# A minibinder for the Legionella vir region protein, swap by swap

One leucine, on a strand of the Legionella vir region protein, drew together a strand, a helix and a loop of our starting minibinder. That leucine is a good landmark for finding our way around the site. All the structures and binding effects here were computed, and would need confirming by experiment.

Here is the target: MKTLLLFVGIFILNSSFSQTKTISTVTIGNLEIMTEDILVEPNTWRTLTKASLEIGGGWRLPTIDELSVLYTNRDLIGGFDKYCYWSSTEFPNSADQDAVFYMMFNAHNGEDGKQVGCLKTERAWVRHVRLTK

And here is the 72-residue starting binder: MSDKRVRITLDGKAYAVDKDRLREISGAKSSYEVVEAAIKRIRAGLVDNPDGVIVPIDPDDDDIPPLFFYLN

In silico complex, binder last:
Amino acid sequence: MKTLLLFVGIFILNSSFSQTKTISTVTIGNLEIMTEDILVEPNTWRTLTKASLEIGGGWRLPTIDELSVLYTNRDLIGGFDKYCYWSSTEFPNSADQDAVFYMMFNAHNGEDGKQVGCLKTERAWVRHVRLTK
Amino acid sequence: MSDKRVRITLDGKAYAVDKDRLREISGAKSSYEVVEAAIKRIRAGLVDNPDGVIVPIDPDDDDIPPLFFYLN
């Protein structure tokens, strides 16, 4: 995104470099995916869910199955340089534990790409998605 | 082991948990049972015990990875 790209990110050079920052996206099936993590620090699930609603435009956390699609296509989508990413999918039988699914992308511990649970009180990153119109 | 200790954060407080020792003393089999055992001990005040299984840590300490768990 920060360099010249041929398609979505590439056409930034063609537009005015006014202070209106556009976010590049990639579409896979019915899912539109941002090519960067726009929330600048990791945080708890509740905090990032709230922050994501404030973006508007239908942008949200991916479900855990969508997050698997993001992982599989991470090189095409780009910008995945953080260790772990939140999903919106509640972890089953976790009412007392307040847990959700998330996924490691760059832990390099043999668990990257696996659907695992984490307590909502921990800190992780978000990649935003929305359904295509 | 290099990944022996994991972090749990509850109510703004952070704890280091020795996963293998907790499995031994609790009988937990699955990773989720380890989480349950850790939370139960923390809520019962069984932290900073001589056994060293669950120890309070600085909430800003980034050296210990978060506890994650599998379905089952």
């Amino acid at each position: 995104m920060k360099t010249l790209l041929l398609f979505v990110g590439i056409f930034i050079l063609n537009s005015s470099f006014s202070q209106t920052k556009t976010i590049s996206t990639v579409t896979i099936g019915n899912l539109e995916i941002m090519t960067e993590d726009i929330l600048v620090e990791p945080n708890t699930w509740r905090t990032l869910t709230k922050a994501s609603l404030e973006i508007g435009g239908g942008w949200r956390l991916p479900t855990i199955d969508e997050l698997s699609v993001l992982y599989t296509n991470r090189d095409l989508i780009g910008g995945f340089d953080k260790y772990c990413y939140w999903s919106s999918t509640e972890f089953p039988n976790s009412a007392d534990q307040d847990a959700v699914f998330y996924m490691m992308f760059n832990a390099h511990n043999g668990e990257d790409g696996k659907q695992v649970g984490c307590l909502k009180t921990e800190r992780a990153w978000v990649r935003h998605v929305r359904l295509t119109k | 082991m290099s990944d022996k200790r994991v972090r749990i954060t509850l109510d703004g407080k952070a704890y280091a948990v020795d996963k293998d020792r907790l499995r031994e003393i609790s009988g937990a089999k699955s990773s989720y049972e380890v989480v349950e055992a850790a939370i139960k001990r923390i809520r019962a005040g069984l932290v900073d015990n001589p056994d060293g299984v669950i120890v309070p840590i600085d909430p800003d300490d980034d050296d210990i990875p978060p506890l994650f768990f599998y379905l089952n």

Our landmark was the target's Leu119. Each step made a swap in the best design so far, which I'll call the baseline, and was judged against it.

## Phe69His

The binder's Phe69, in a loop, lay against the target's Phe91, Ala99, Gly117, Cys118 and Leu119, with a backbone hydrogen bond to Gly117. With Phe69His, the result was a looser predicted binder than the baseline. No reliable pose emerged. Histidine keeps a flat ring, but its polar nitrogens probably suited this greasy patch poorly.

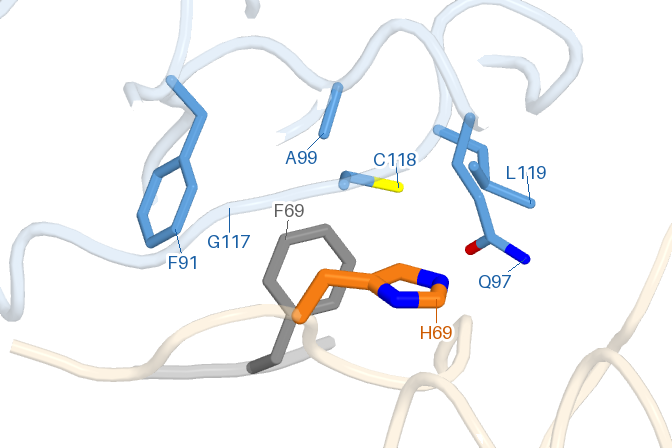
Phe69His near the target's Phe91, Gly117 and Leu119, with the old side chain gray, the new one orange and target residues blue. These views use one predicted model apiece and draw its polar contacts as dashes; the text goes by what most predictions agree on, which may be fewer bonds.

## Ile8Pro

Ile8, on the binder's first strand, rested on the target's Leu119. The Ile8Pro variant was predicted to bind less strongly than the baseline. Its placement was uncertain. Proline lacks a backbone NH and fits strands badly, so it may have disturbed the hydrogen bonds made by the binder's neighboring Thr9.

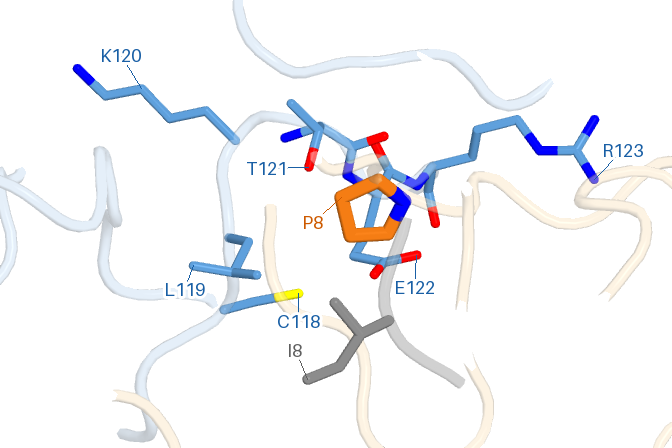
Ile8Pro, laid onto the earlier pose, beside the target's Leu119, Thr121 and Glu122.

## Asp62Ser

The binder's Asp62 sat in a loop without lasting target contact. As I read the prediction, Asp62Ser was a non-event for binding. Serine found no steady partner either, so the lost charge had apparently contributed little.

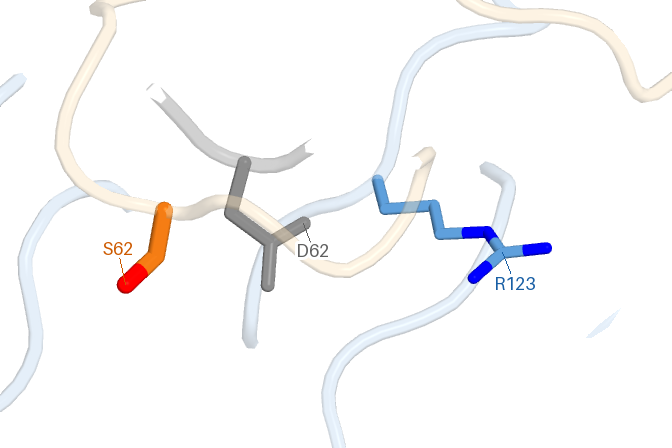
Asp62Ser, shown with the target's Arg123.

## Phe69Tyr

Phe69Tyr added a hydroxyl to the binder ring lying among the target's Phe91, Ala99 and Leu119. This binder was computed to hold the target more loosely than the baseline. It had no convincing pose. Perhaps the patch offered the hydroxyl neither room nor a partner to make up for shedding water.

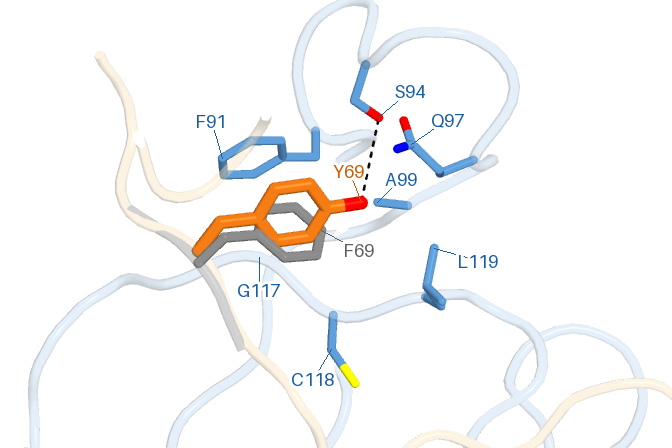
Phe69Tyr among the target's Phe91, Ala99, Gly117 and Leu119.

## Val35Tyr

Val35, on the binder's second helix, only grazed the target's Leu119. The Val35Tyr variant was expected to bind about as strongly as the baseline. Tyrosine did settle against Leu119, but the binder's Thr9 lost its backbone bond to the target's Thr121, and Phe69 came away from Ala99 and Cys118. The gain and losses may have cancelled.

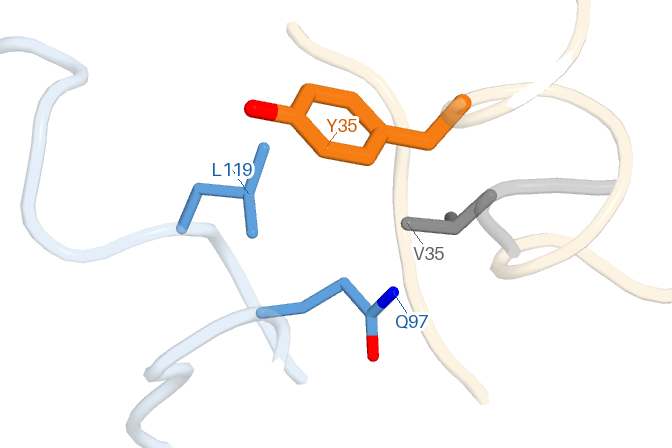
Val35Tyr with the target's Gln97 and Leu119.

## Phe69Ile

Phe69Ile put a branched hydrocarbon in place of the binder ring that spanned the target's Phe91 and Gly117 to Leu119. To my eye, it made no real difference to predicted binding. Isoleucine kept Phe91 and Gly117, backbone bond included, while giving up Ala99, Cys118 and Leu119. Being nonpolar seemed to matter more here than being aromatic. The baseline kept its phenylalanine.

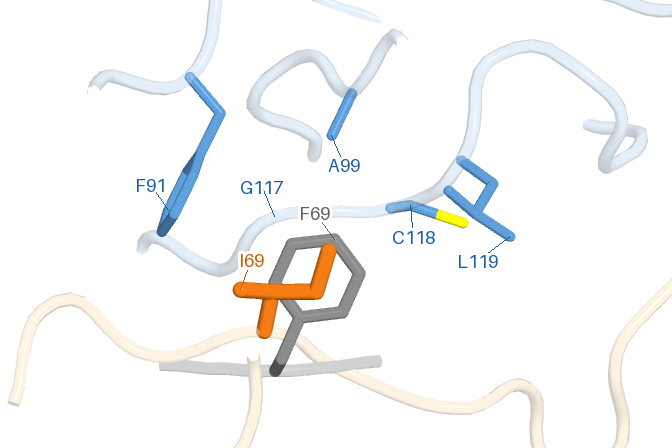
Phe69Ile beside the target's Phe91, Gly117 and Leu119.

## Phe69Glu

Next came Phe69Glu, an acid where the binder's ring had met the target's Phe91, Ala99 and Leu119. In the model, it was a looser binder than the baseline. No pose could be trusted. Burying a charge among nonpolar groups is costly, which likely explained the loss.

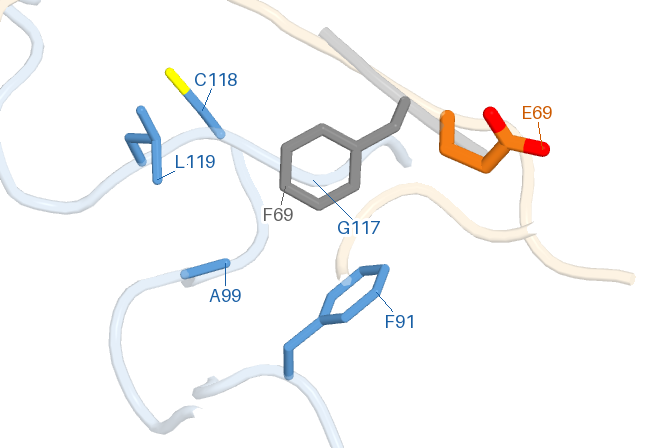
Phe69Glu near the target's Phe91, Ala99 and Leu119.

## Asp62Val

Asp62Val returned to the binder's loop aspartate, which had no stable hold on the target. This variant was predicted to bind about as well as the baseline. Valine made no lasting contact, and with acidic, polar and greasy residues faring alike, the position looked indifferent.

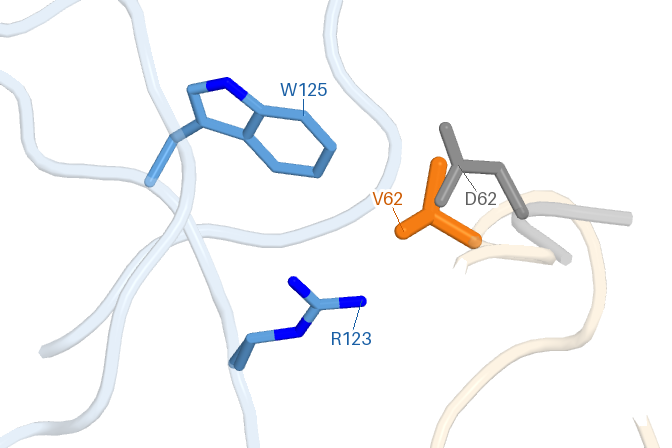
Asp62Val with the target's Arg123 and Trp125, the old binder laid onto the new pose.

## Tyr70Met

The binder's Tyr70, in the same loop as Phe69, hydrogen-bonded to the target's Glu111 and leaned on Val116. I would call Tyr70Met a loss for predicted binding. The variant's position on the target was unresolved. Methionine is greasy enough for a valine, but cannot donate a side-chain hydrogen bond to a glutamate, and that may have been the cost.

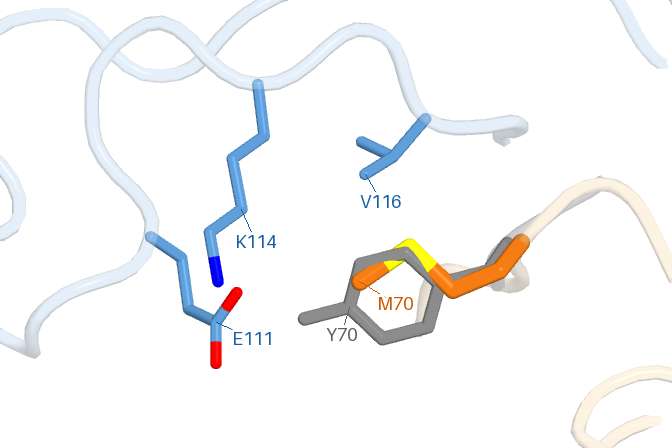
Tyr70Met beside the target's Glu111, Lys114 and Val116.

## Thr9Asn

Thr9, on the binder's first strand, made backbone hydrogen bonds to the target's Thr121 and Glu122, plus a further bond to Glu122. Thr9Asn gave a binder modelled as about as tight as the baseline. Asparagine preserved those bonds and added some packing on Glu122. Either small polar side chain could apparently serve where the backbone did so much.

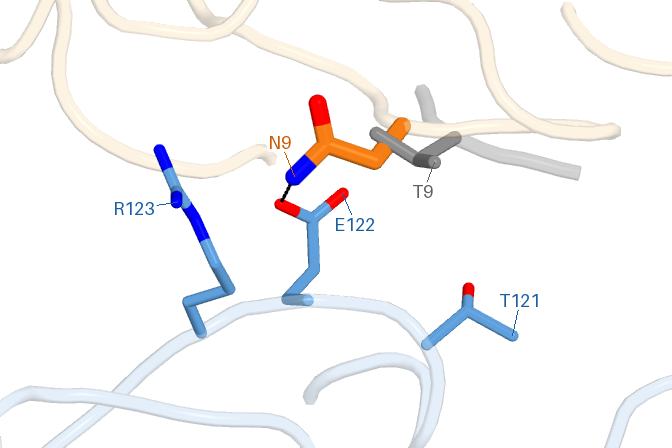
Thr9Asn alongside the target's Thr121, Glu122 and Arg123.

## Phe69Ser

Phe69Ser put a small alcohol in place of the binder ring covering the target's Phe91, Ala99 and Leu119. Binding was computed to be weaker than the baseline's. There was no dependable pose. Serine probably left the patch uncovered, and it fitted the pattern: of the replacements here, only the pure hydrocarbon had been tolerated.

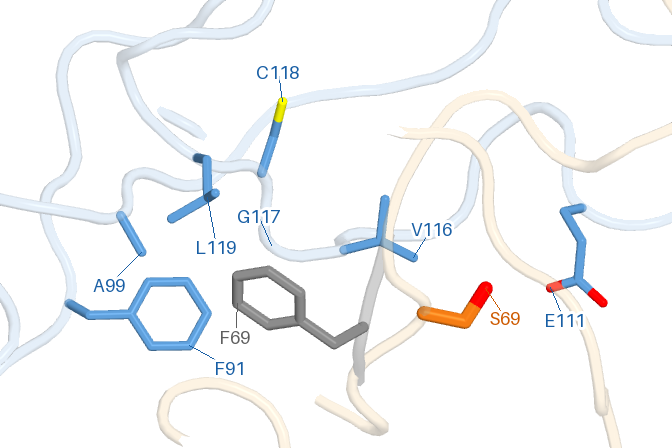
Phe69Ser near the target's Phe91, Ala99, Gly117 and Leu119.

## Tyr32Arg

Tyr32, on the binder's second helix, lay against the target's Phe91 and Gln97. The way I see it, Tyr32Arg left predicted binding about where it was. Arginine merely brushed Phe91, Pro92 and Gln97, suggesting that the tyrosine's packing carried little weight in this baseline.

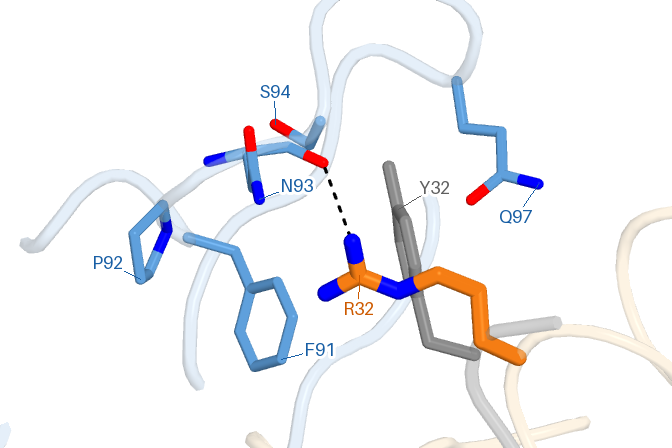
Tyr32Arg with the target's Phe91, Pro92 and Gln97.

## Val53Pro

The binder's Val53 was a loop residue with no regular target partner. With Val53Pro, the predicted grip matched the baseline's, more or less. Proline stayed clear of the target too, and a loop away from the interface could presumably absorb its stiffness.

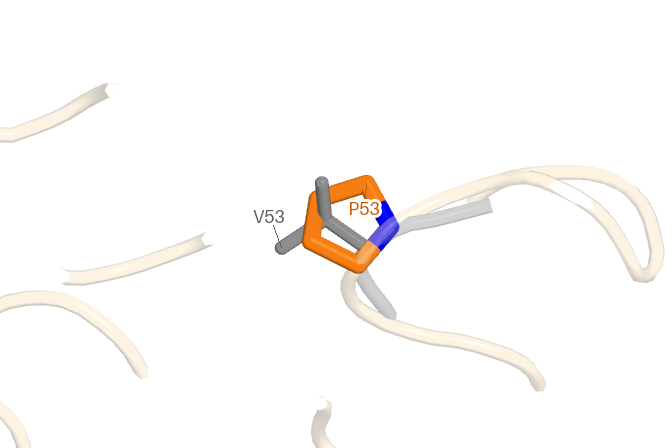
Val53Pro, the old binder laid onto the new pose, with no target residue near enough to draw.

## Leu71Phe

Leu71, in the binder's closing loop, sat against the target's Phe91 and Pro92. The Leu71Phe variant was expected to bind about as strongly as the baseline. The ring kept both partners and also reached Phe101. Leucine may already have supplied what this nonpolar surface needed.

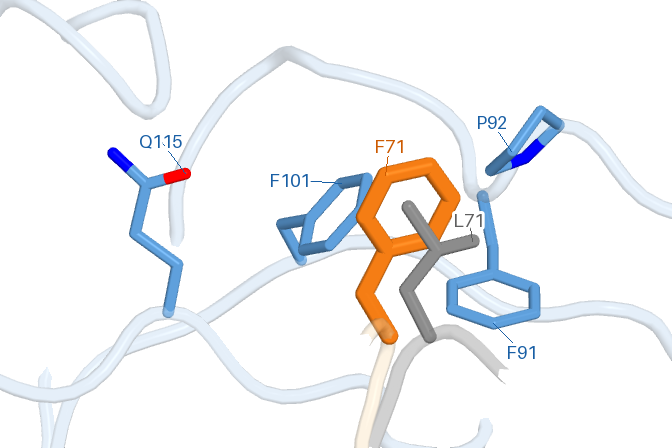
Leu71Phe beside the target's Phe91, Pro92 and Phe101.

## Glu36Tyr

Glu36, on the binder's second helix, just skimmed the target's Gln97. For me, Glu36Tyr was neither a gain nor a loss in predicted binding. Tyrosine also only skimmed Gln97, so trading the acid for a ring seemed to buy no new interaction.

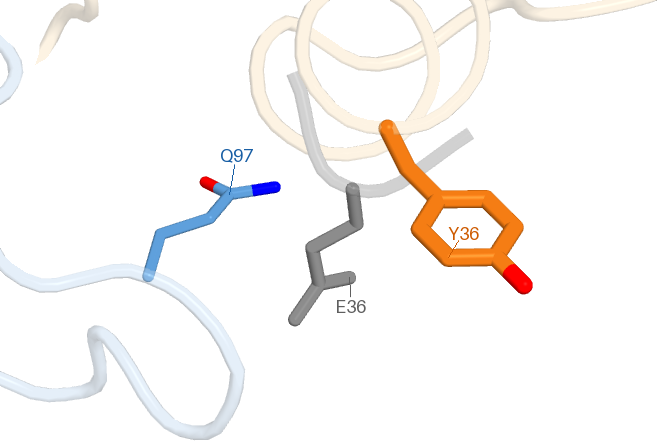
Glu36Tyr next to the target's Gln97.

## Arg7Tyr

Arg7, on the binder's first strand, lay close to the target's Arg123, positive charge near positive charge. Arg7Tyr produced a far looser predicted binder than the baseline. It had no credible pose. You might have expected relief from removing a repulsion, and the contacts do not explain this result.

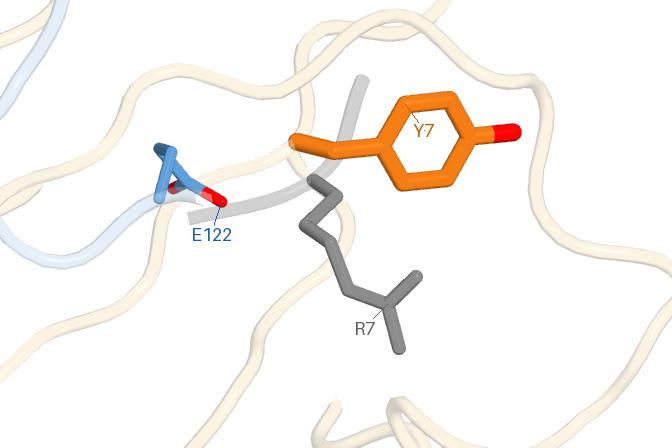
Arg7Tyr, laid onto the earlier pose, with the target's Glu122.

## Leu67His

The binder's Leu67, in the loop leading into Phe69, made only glancing contact with the target's Gly117 and Cys118. The Leu67His variant was predicted to bind far more strongly than the baseline, and took its place.

Histidine nestled against the target's Cys118, Leu119 and Glu122. Its backbone hydrogen-bonded to Tyr102, and its side chain to the backbone of Leu119. A ring that could both pack and satisfy a backbone polar group probably anchored the loop in a way leucine could not. Notice that histidine had fared poorly just two positions along, in greasier surroundings.

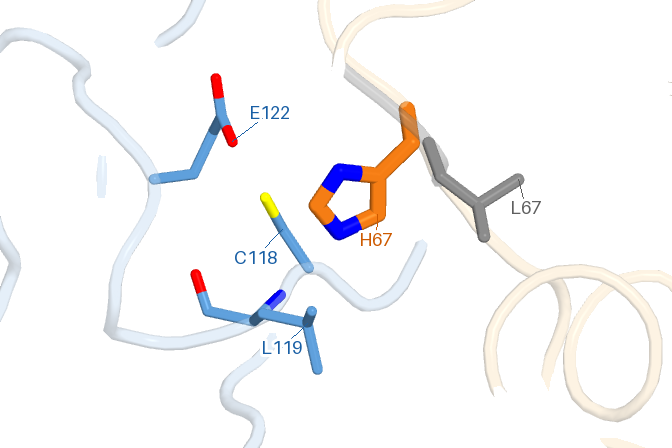
Leu67His against the target's Cys118, Leu119 and Glu122.

## Glu36Arg

With His67 carried forward, Glu36Arg reversed the charge of the binder's helix residue that had only skimmed the target's Gln97. I read it as a gain for predicted binding, and it became the baseline.

Arginine lay on the target's Ala95 and formed a salt bridge with Asp98. The binder's Tyr32 also gained hydrogen bonds to Asp98 and to the backbone of Ala95. Tyrosine at position 36 had changed little, though on the earlier baseline, so the benefit likely came from supplying a positive charge as opposed to simply removing a negative one.

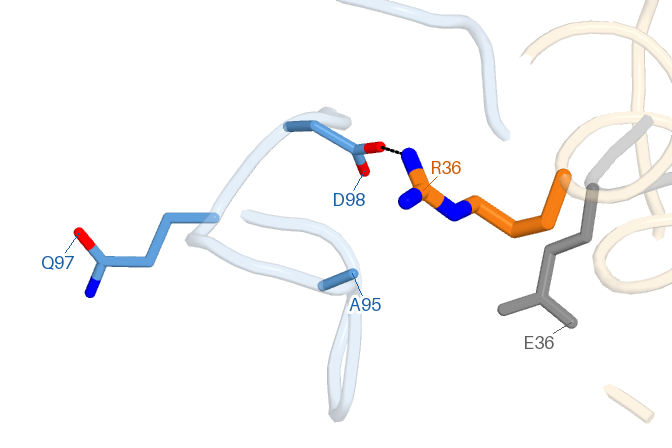
Glu36Arg with the target's Ala95, Gln97 and Asp98.

## The design with Leu67His/Glu36Arg

The best design overall carried Leu67His/Glu36Arg. It was predicted to bind far better than the starting binder, with a confidently modelled interface.

Here is its sequence: MSDKRVRITLDGKAYAVDKDRLREISGAKSSYEVVRAAIKRIRAGLVDNPDGVIVPIDPDDDDIPPHFFYLN

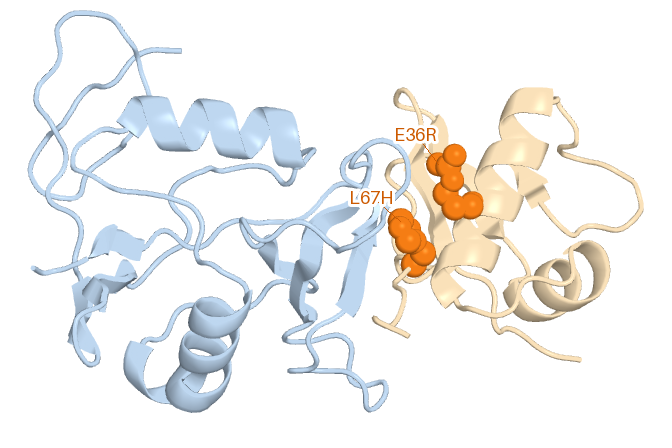
The final complex, with the target pale blue, the binder pale orange and the side chains that differ from the start as orange spheres.

## What this target wants from a binder

The predictions favored an interface centered on binder positions 67 to 71. Position 67 did best with histidine, packing and hydrogen-bonding around the target's Leu119. Position 69 needed a sizeable, wholly nonpolar side chain, phenylalanine or isoleucine, facing the target's Phe91, with its backbone paired to Gly117. Position 70 favored tyrosine, bonded to the target's Glu111, and position 71 accepted leucine or phenylalanine against Phe91 and Pro92. Phe68, never varied, covered the target's Met104, Glu111 and Val116.

On the binder's helix, the predictions favored arginine at 36 opposite the target's Asp98, joined there by Tyr32, while Val35 and Ile39 supplied nonpolar cover for Leu119. On the strand, position 9 took threonine or asparagine, bonding to the target's Thr121 and Glu122. The binder's Pro59 and Asp60 held the target's Arg123 through a backbone bond and a salt bridge, though neither was tested.

The predictions argued against polar or charged groups at binder position 69, methionine at 70, proline at 8 and, most sharply though without a clear reason, tyrosine at 7. Swaps at 53 and 62 made little difference, and extra bulk at 35 or 71 added contact without improving predicted binding. What they favored was giving a loosely engaged residue the chemistry to match a nearby polar group on the target.